The target is an antibiotic biosynthesis monooxygenase from Actinomycetes, possibly just one domain of it. The site is mainly a charged helical stretch and the loop and strand that follow, and the binder is an antibody Fv.

Target sequence: MSVRIVLEMRVLDSCEPADFLREWDNVSKAVATFSGNLGQALGRSLLDDRIFFVTSDWIDEPSFRAFETSERQDELTAGLRSLRASARMNVQQILIEHKGDRP

Starting Fv: VH: QVQLQQSGAELVKPGASVKLSCKASGYTFTKRVIYWVKQRPGQGLEWIGEIFFYNGRANFNEKFKSKATLTVDKSSSTAYMQLSSLTSEDSAVYYCTRNYFLRYWGQGTLVTVSA VL: DIQMTQSPASLSVSVGETVTITCRASENTYNALAWYQQKQGKSPQLLVYANSPLGDGVPSRFSGSGSGTQYSLKINSLQSEDFGSYYCQHWYNNFYTFGGGTKLEIK

Predicted starting complex, target first:
Amino acid sequence: MSVRIVLEMRVLDSCEPADFLREWDNVSKAVATFSGNLGQALGRSLLDDRIFFVTSDWIDEPSFRAFETSERQDELTAGLRSLRASARMNVQQILIEHKGDRP
Amino acid sequence: QVQLQQSGAELVKPGASVKLSCKASGYTFTKRVIYWVKQRPGQGLEWIGEIFFYNGRANFNEKFKSKATLTVDKSSSTAYMQLSSLTSEDSAVYYCTRNYFLRYWGQGTLVTVSA
Amino acid sequence: DIQMTQSPASLSVSVGETVTITCRASENTYNALAWYQQKQGKSPQLLVYANSPLGDGVPSRFSGSGSGTQYSLKINSLQSEDFGSYYCQHWYNNFYTFGGGTKLEIK
Repeated sequence: MSVRIVLEMRVLDSCEPADFLREWDNVSKAVATFSGNLGQALGRSLLDDRIFFVTSDWIDEPSFRAFETSERQDELTAGLRSLRASARMNVQQILIEHKGDRP
Repeated sequence: QVQLQQSGAELVKPGASVKLSCKASGYTFTKRVIYWVKQRPGQGLEWIGEIFFYNGRANFNEKFKSKATLTVDKSSSTAYMQLSSLTSEDSAVYYCTRNYFLRYWGQGTLVTVSA
Repeated sequence: DIQMTQSPASLSVSVGETVTITCRASENTYNALAWYQQKQGKSPQLLVYANSPLGDGVPSRFSGSGSGTQYSLKINSLQSEDFGSYYCQHWYNNFYTFGGGTKLEIK
């Protein structure tokens, strides 16, 4: 079953939003090359503009954990981790998903 | 295999400061993070903080924010932790680790604070 | 902060026995929980992460299980080299939390 990672990040007050977005875009493009990755999205909270949410979909939990535990991931995400004040991860098993009828 | 080489044991007096080092052999540290962990004798493990070689920024467990200072030297691939205003409570083994789930550990540095 | 409650604090057991060590988190850890072995006078060594044996040369007698807030490390057919201390650990909110440890001693 596919899994969805939701990562809530609070960006440092000293960090320019454009720098955070640029770093995330670079990281996400590299993550998309990992086996089992189904895609990522970055959203900014409409309630607090220092809070960002990443969604990252993976074909299964083992594929996500292989990425998560890799040396490449640790190196790849270190820059992004240095720009945030806090982070909270939620790992979900996707049970039901419907696409909208109007693409 | 990646090795984290820590500096040797320290015997210091109360009120002094000590600077511990952690060097990675065979790897570039420009994209790495070093974590520091304290273990008092016969007790568990406690995270002190982390330092990013990428930009030199450090994050601390609030308990250690006034006790520890973290720095890096990119040219020597070495991370440093300075402990200030030492007391007997600071007598411990101090480990450096790398990887955000603390996969790889140095051998530890024993610090003994004795009057 | 996530609180990690590890039990038991110590065990006295014989070679060949099966041991289970439990770690309970105050919040869901989503299987992102590590187990470490620390032998006397040595640094901790990773055994298991996310219930998968990831440490170098970890014997098959070690297994992790659990989800949500409750996790266990199981050691089947204990060997003499398995005595020492065991710790669970979780990453949360840029903060690293360890269980209190379990000392495994020869009976």

The structures and binding effects here are all model predictions, so don't take them as experimental findings. Numbering is sequential along each chain. Binder residues carry VH or VL, and unprefixed residues are the target's.

Initially, VH covers much of the stretch from E68 to R84, while VL meets R65, E68, T69 and the segment from A85 to V91. Each mutant is built on and compared with the template, meaning the best design so far.

## Mutant 1

VH R57Y with VH Y100N improves predicted engagement over the starting Fv. In CDR-H2, VH Y57 gives up the arginine's backbone hydrogen bonds but packs against both L12 and S82. In CDR-H3, VH Y100 hydrogen bonds to the E68 backbone, whereas VH N100 bonds to Q73 and, through its backbone, D74, and rests against R81. A small amide plausibly suits this polar patch, though either mutation could drive the gain. Both carry forward in the new template.

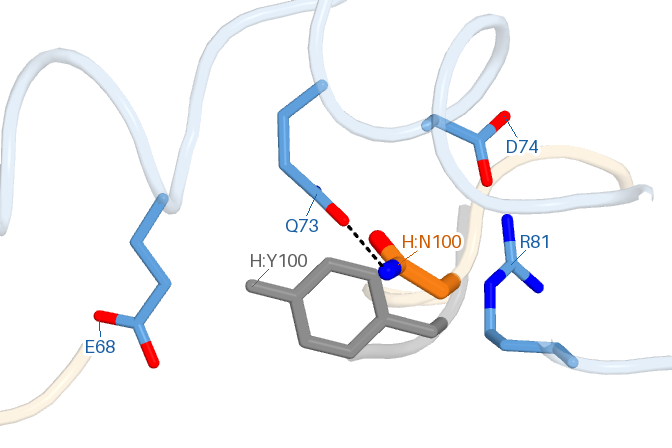
VH Y100N near E68, Q73, D74 and R81, with the old side chain gray, the new one orange and target residues blue. Dashes in these pictures mark polar contacts in a single prediction; the text goes by what most predictions agree on, which may be fewer bonds.

## Mutant 2

With VH K31R, VH N99G, VL Y30D and VL N94D, binding is expected to stay about level, so the template stands. Salt bridges form from VH R31 to E23, VL D30 to R65 and VL D94 to R84. However, VL D30 sits near the like-charged E68, and VH G99 loses the asparagine's hydrogen bond to E71. The gains and costs may cancel.

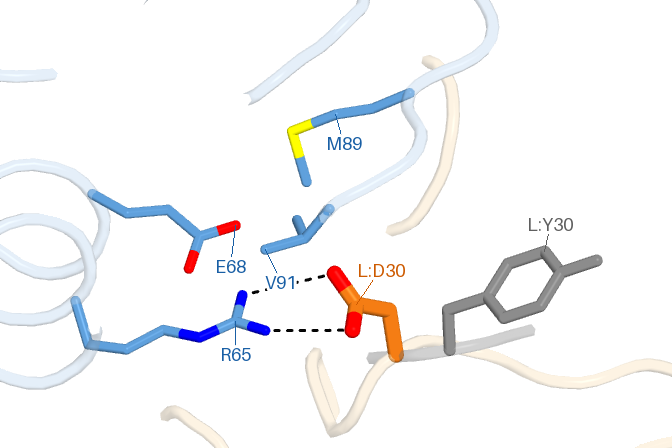
VL Y30D with R65, E68, M89 and V91, the old binder overlaid on the new pose.

## Mutant 3

The VL N31Y, VL A32L variant is predicted to bind far worse. In CDR-L1, VL L32 reaches M89, where the alanine only grazes R65, and neither residue at VL 31 makes a steady contact. Meanwhile VL Y49 loses E68 and VL L54 loses T69. The added bulk may disturb the way VL sits on the helix.

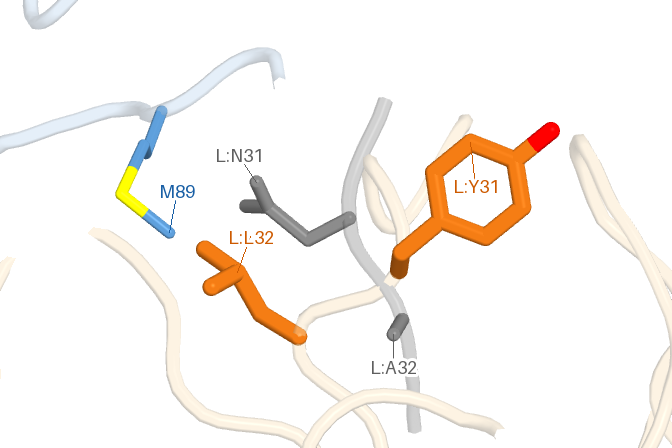
VL A32L and VL N31Y with M89, the old binder overlaid on the new pose.

## Mutant 4

For the Fv carrying VH N99I and VH Y104L, association is strongly disfavored in the model. Neither new CDR-H3 side chain holds a contact, and the VH N99 hydrogen bond to E71 disappears. Glycine loses that bond too in mutant 2 without a net penalty, so the trouble may lie more with the neighbors: VH N100 and VH R103 lose their bonds to D74 and T69.

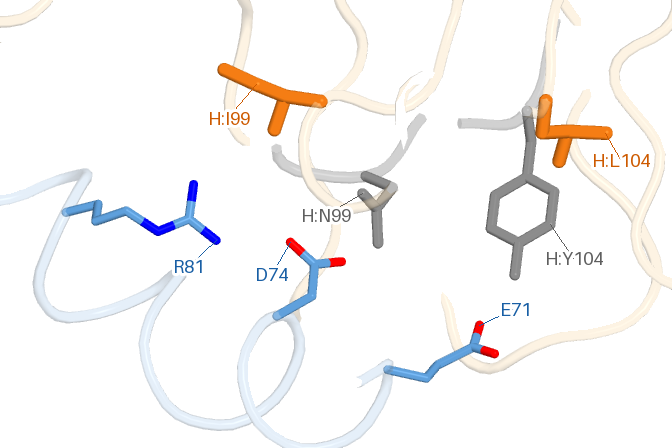
VH N99I and VH Y104L near E71, D74 and R81.

## Mutant 5

VH Y57T plus VH Y104I weakens predicted binding. VH T57 only brushes L12 and S82, probably being too short to cover them as the tyrosine ring does. VH I104 gives up what is already a marginal contact with E71. That points toward VH 57, without isolating it.

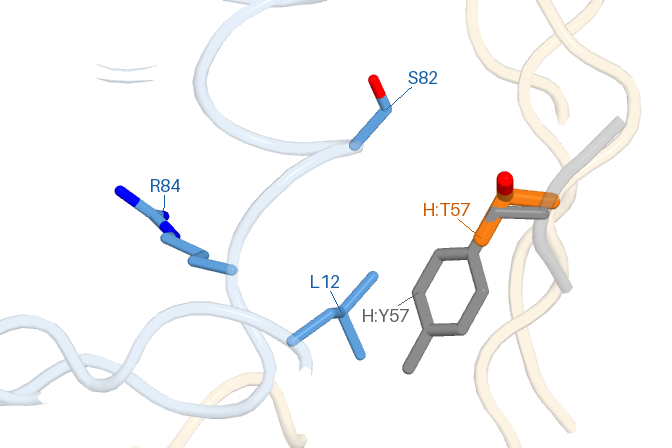
VH Y57T beside L12, S82 and R84.

## Mutant 6

Combining VH N100R, VH F101N, VL Y49N and VL Y92R sharply reduces modelled engagement. VH R100 keeps the Q73 bond but loses D74 and puts positive charge beside R81. VL R92 leaves R88 for a salt bridge with E68, close to the like-charged R65. The two asparagines also remove aromatic packing on E68. Acids here have basic neighbors, which likely makes added arginines a mixed blessing.

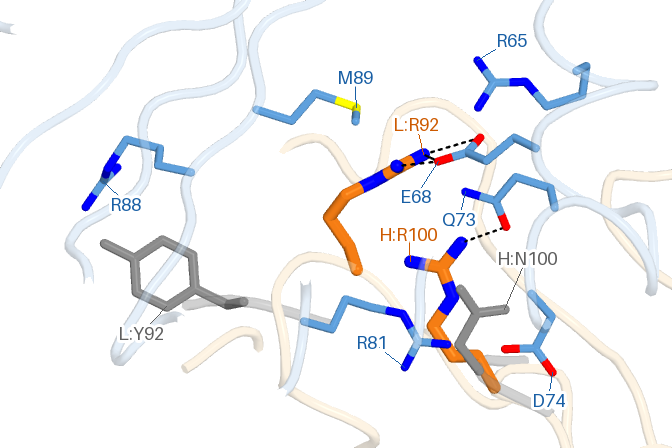
VH N100R and VL Y92R among R65, E68, Q73, D74, R81, R88 and M89.

## Mutant 7

With VH Y54W, VH N99I, VH R103S and VL Y49F, binding is expected to fall steeply. The model cannot place this Fv reliably, so there are no new contacts to explain the result. In the template, VH Y54 lies on G79, VH N99 bonds to E71, VH R103 to the T69 backbone and framework residue VL Y49 to E68.

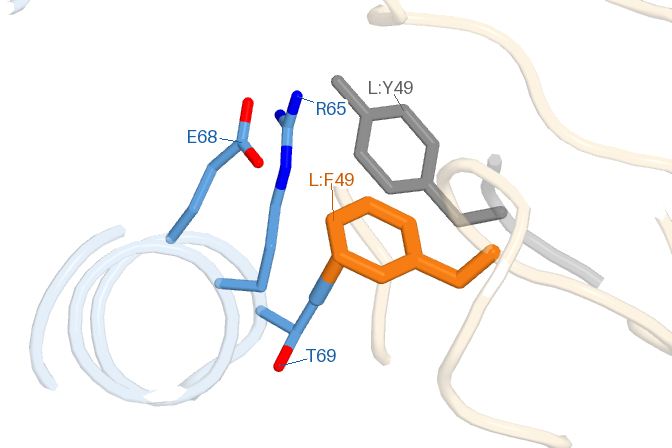
VL Y49F with R65, E68 and T69.

## Mutant 8

The variant with VL Y30W, VL Y49N, VL N93W and VL N94Q is predicted to bind much worse. In CDR-L3, VL W93 packs on R81, R84 and A87 but loses the asparagine's hydrogen bonds to the A87 backbone. VL Q94 drops the R84 bond, and VL N49 loses E68. VL W30 trades N90 packing for a backbone bond to R65. Extra bulk seems a poor substitute for these polar contacts.

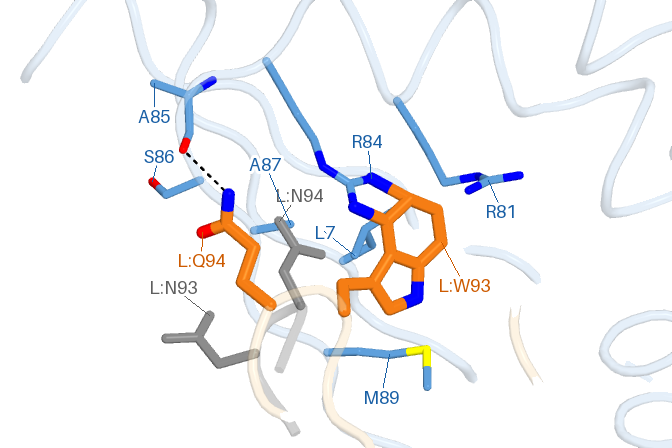
VL N93W and VL N94Q near R81, R84, A85, S86 and A87, the old binder overlaid on the new pose.

## Mutant 9

For the Fv carrying VH K31R, VH Y57R, VH N100A and VH F101Y, modelled association is heavily disfavored. VH R31 reaches E23 and VH Y101 bonds to E68, but VH R57 loses the packing on S82 and VH A100 retains only the backbone bond to D74. Undoing both mutations from mutant 1 plausibly outweighs the additions.

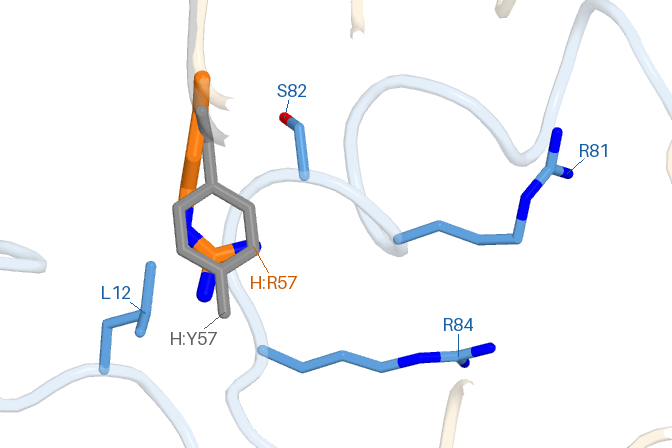
VH Y57R beside L12, R81, S82 and R84.

## Mutant 10

VH Y35R, VH F52V, VH R98K and VL N93Y together greatly weaken predicted binding. The pose shifts. VH R35 pairs with D74 but carries positive charge next to R81, the tyrosine's former partner. VH V52 touches A78 instead of R81 and S82, and VL Y93 abandons the A87 backbone for R84. VH K98 preserves the E71 salt bridge, making it the least obvious suspect.

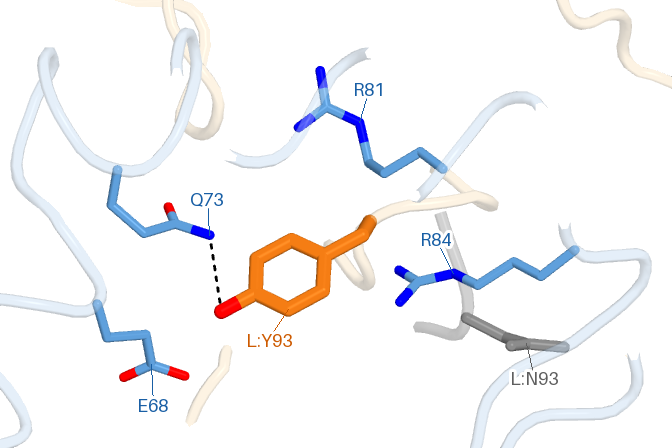
VL N93Y with E68, Q73, R81 and R84, the old binder overlaid on the new pose.

## Mutant 11

The set VH R32M, VH Y35V, VL A32R and VL Y49R reduces predicted engagement. The pose moves, and VH M32 and VH V35 let go of E71 and R81 respectively. VL R32 bridges to E68 but sits near R65, while VL R49 only skims T69 and E71. One new salt bridge apparently cannot cover so many losses.

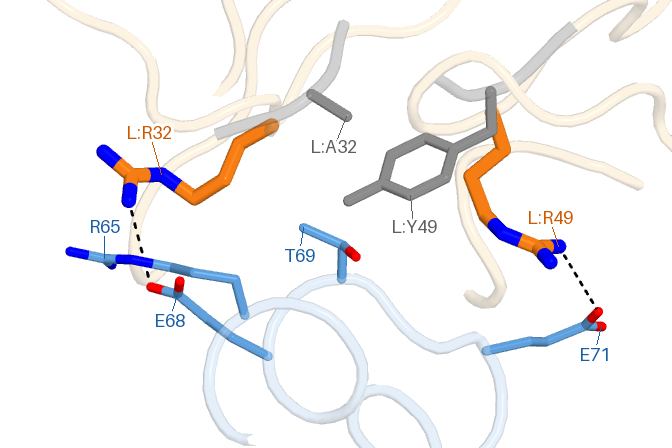
VL Y49R and VL A32R with R65, E68, T69 and E71, the old binder overlaid on the new pose.

## Mutant 12

With VH N100Q and VH F101Y, binding is expected to hold roughly steady, and the template is unchanged. VH Q100 still hydrogen bonds to Q73 and D74 and packs on R81. VH Y101 keeps the ring against E68 and T69 and adds bonds to E68, although VH N99 loses E71. Retaining an amide and an aromatic ring seems to preserve what these positions contribute.

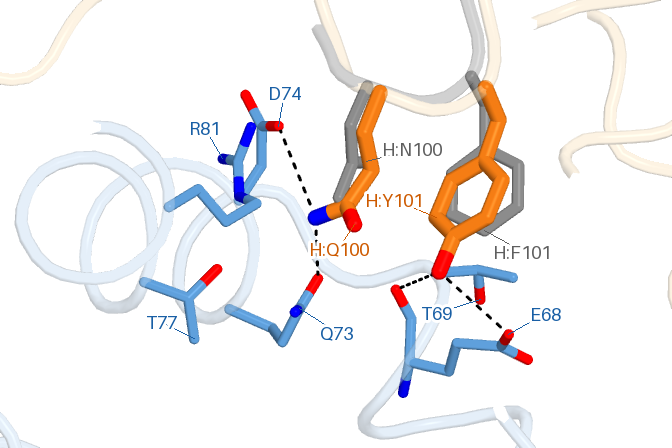
VH N100Q and VH F101Y among E68, T69, Q73, D74, T77 and R81.

## Mutant 13

The VH F52S, VL W91Y variant is a far poorer predicted binder. Serine leaves only glancing contact with A78 and S82 where VH F52 covers R81 and S82. VL Y91 loses the tryptophan's packing on A87. Salt bridges appear elsewhere, to D74 and R88, but evidently do not make up for the lost ring surface.

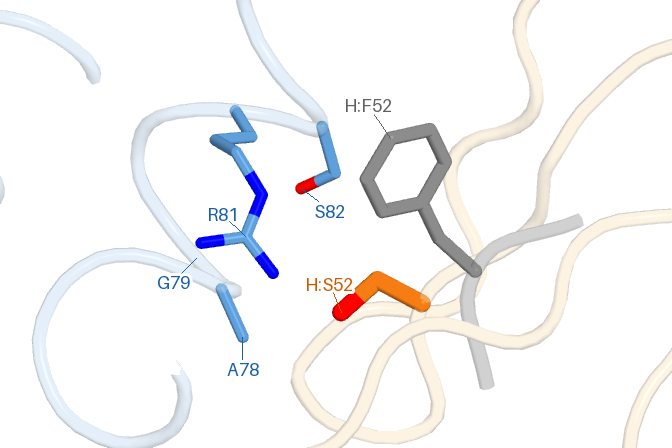
VH F52S facing A78, G79, R81 and S82.

## Mutant 14

For the Fv carrying VH Y57R, VH R98P, VH F101L and VL L54R, predicted association is much less favorable. VH R57 bonds to the R84 backbone but loses S82, VH L101 keeps T69 but loses E68, and VL R54 comes off T69. VH P98 removes an E71 salt bridge and may also distort the base of CDR-H3.

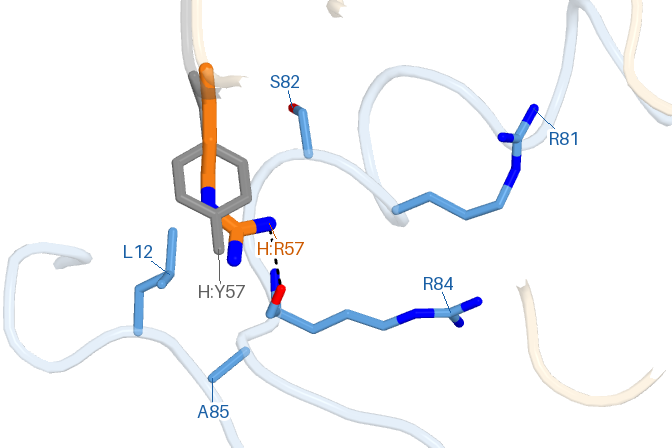
VH Y57R with L12, R81, S82, R84 and A85.

## Mutant 15

VH Y57M, VL A32K, VL L54N and VL Y92W weaken computed binding by a wide margin. VL K32 gains a salt bridge with E68, and VL W92 spreads from R88 onto A87 and M89. Against that, VH M57 loses L12 and VL N54 loses T69. The contacts look like a fair trade and do not explain so large a drop.

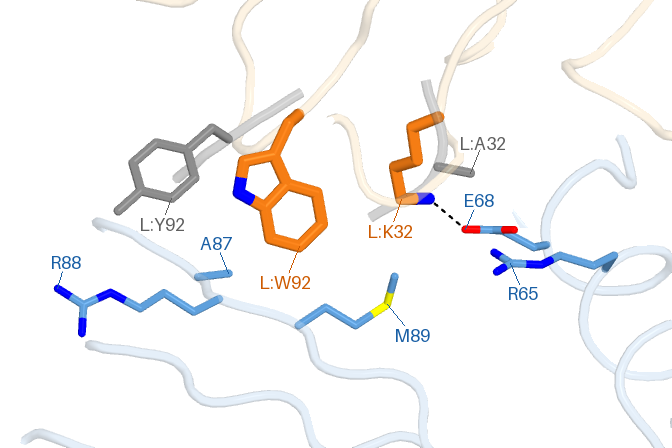
VL Y92W and VL A32K near R65, E68, A87, R88 and M89.

## Mutant 16

Introducing VH N55D, VH R103T, VL N31Y and VL N94H greatly reduces predicted engagement. No dependable pose emerges, so the cause stays open. In the template, VH N55 bonds to S82, VH R103 to the T69 backbone and VL N94 to R84 and the A85 backbone, while VL N31 has no steady partner.

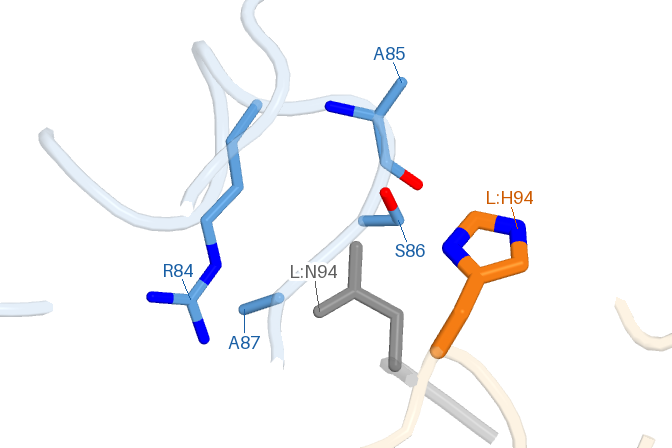
VL N94H with R84, A85, S86 and A87.

## Mutant 17

With VH Y57R, VH N100I, VL L54R and VL Y92W, binding is expected to decrease. VH I100 retains the backbone bond to D74 and packing on R81, but its hydrocarbon side chain cannot hydrogen bond to Q73. VH R57 and VL R54 again lose S82 and T69, and VL W92 simply takes over the tyrosine's place on R88.

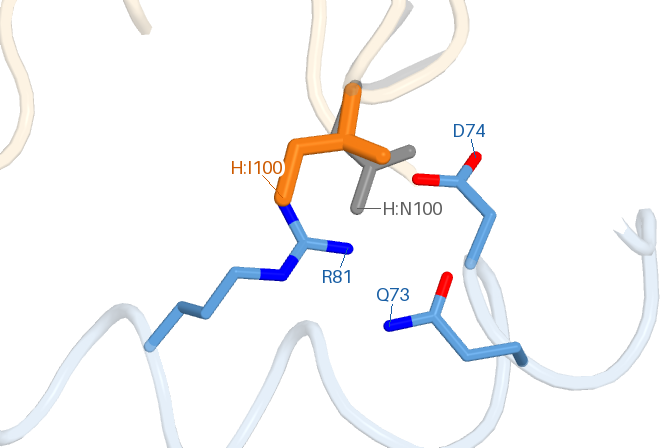
VH N100I beside Q73, D74 and R81.

## Mutant 18

The variant with VH R32L, VH Y54F, VL A32L and VL N94D is predicted to bind better, and it becomes the template. VL D94 replaces the asparagine's hydrogen bonds with a salt bridge to R84, VL L32 packs on E68, and VH F54 stays on G79 without the hydroxyl. VH L32 gives up the E71 salt bridge, as does VH R98. The pose shifts, bringing VH K31 to E23, VH V33 to A78 and VH Y35 to D74.

VL A32L also occurs in the much poorer mutant 3, and VL N94D in the level mutant 2. The benefit may therefore depend on the combination and its new pose.

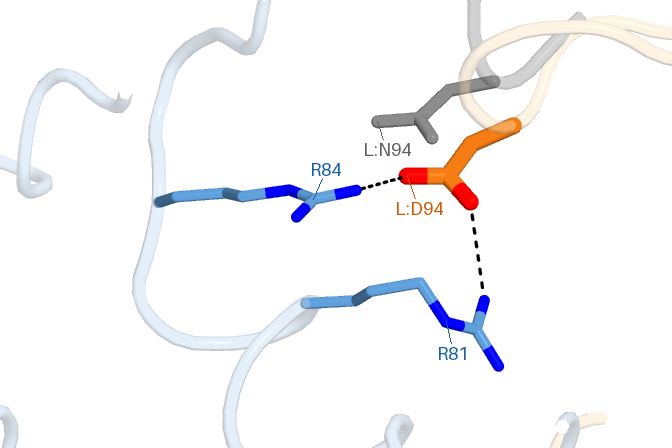
VL N94D with R81 and R84, the old binder overlaid on the new pose.

## What this target wants

Mutant 18 is the best design overall, with a confidently modelled interface and far better predicted binding than the start. It carries VH R32L, VH Y54F, VH R57Y, VH Y100N, VL A32L and VL N94D.

Final Fv: VH: QVQLQQSGAELVKPGASVKLSCKASGYTFTKLVIYWVKQRPGQGLEWIGEIFFFNGYANFNEKFKSKATLTVDKSSSTAYMQLSSLTSEDSAVYYCTRNNFLRYWGQGTLVTVSA VL: DIQMTQSPASLSVSVGETVTITCRASENTYNLLAWYQQKQGKSPQLLVYANSPLGDGVPSRFSGSGSGTQYSLKINSLQSEDFGSYYCQHWYNDFYTFGGGTKLEIK

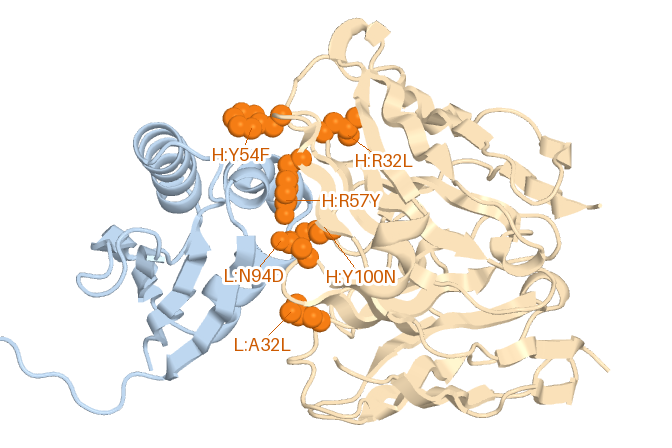
The final complex, with the target pale blue, the binder pale orange and side chains that differ from the start as orange spheres.

No mutation is tested alone, so these preferences are inferences. The predictions favor aromatic rings at VH 52, VH 54 and VH 57 over A78, G79, R81, S82 and L12, and another at VH 101 against T69. They favor amides for hydrogen bonding: asparagine or glutamine at VH 100 for Q73, VH N55 for S82 and VL N93 for the A87 backbone. VH R103 holds the T69 backbone, and VL L32 covers E68 in the final pose.

The favored charge pairs are VH K31 with E23, VH E50 with R81 and VL D94 with R84, whereas salt bridges to E71 appear dispensable. The predictions argue against adding positive charge beside R65 or R81, shrinking VH F52 or VH Y57, putting isoleucine at VH 99, or placing a bulky ring at VL 93. Every mutant replacing VL Y49 or VL L54 also fares worse, although neither is a clear contact in the final pose.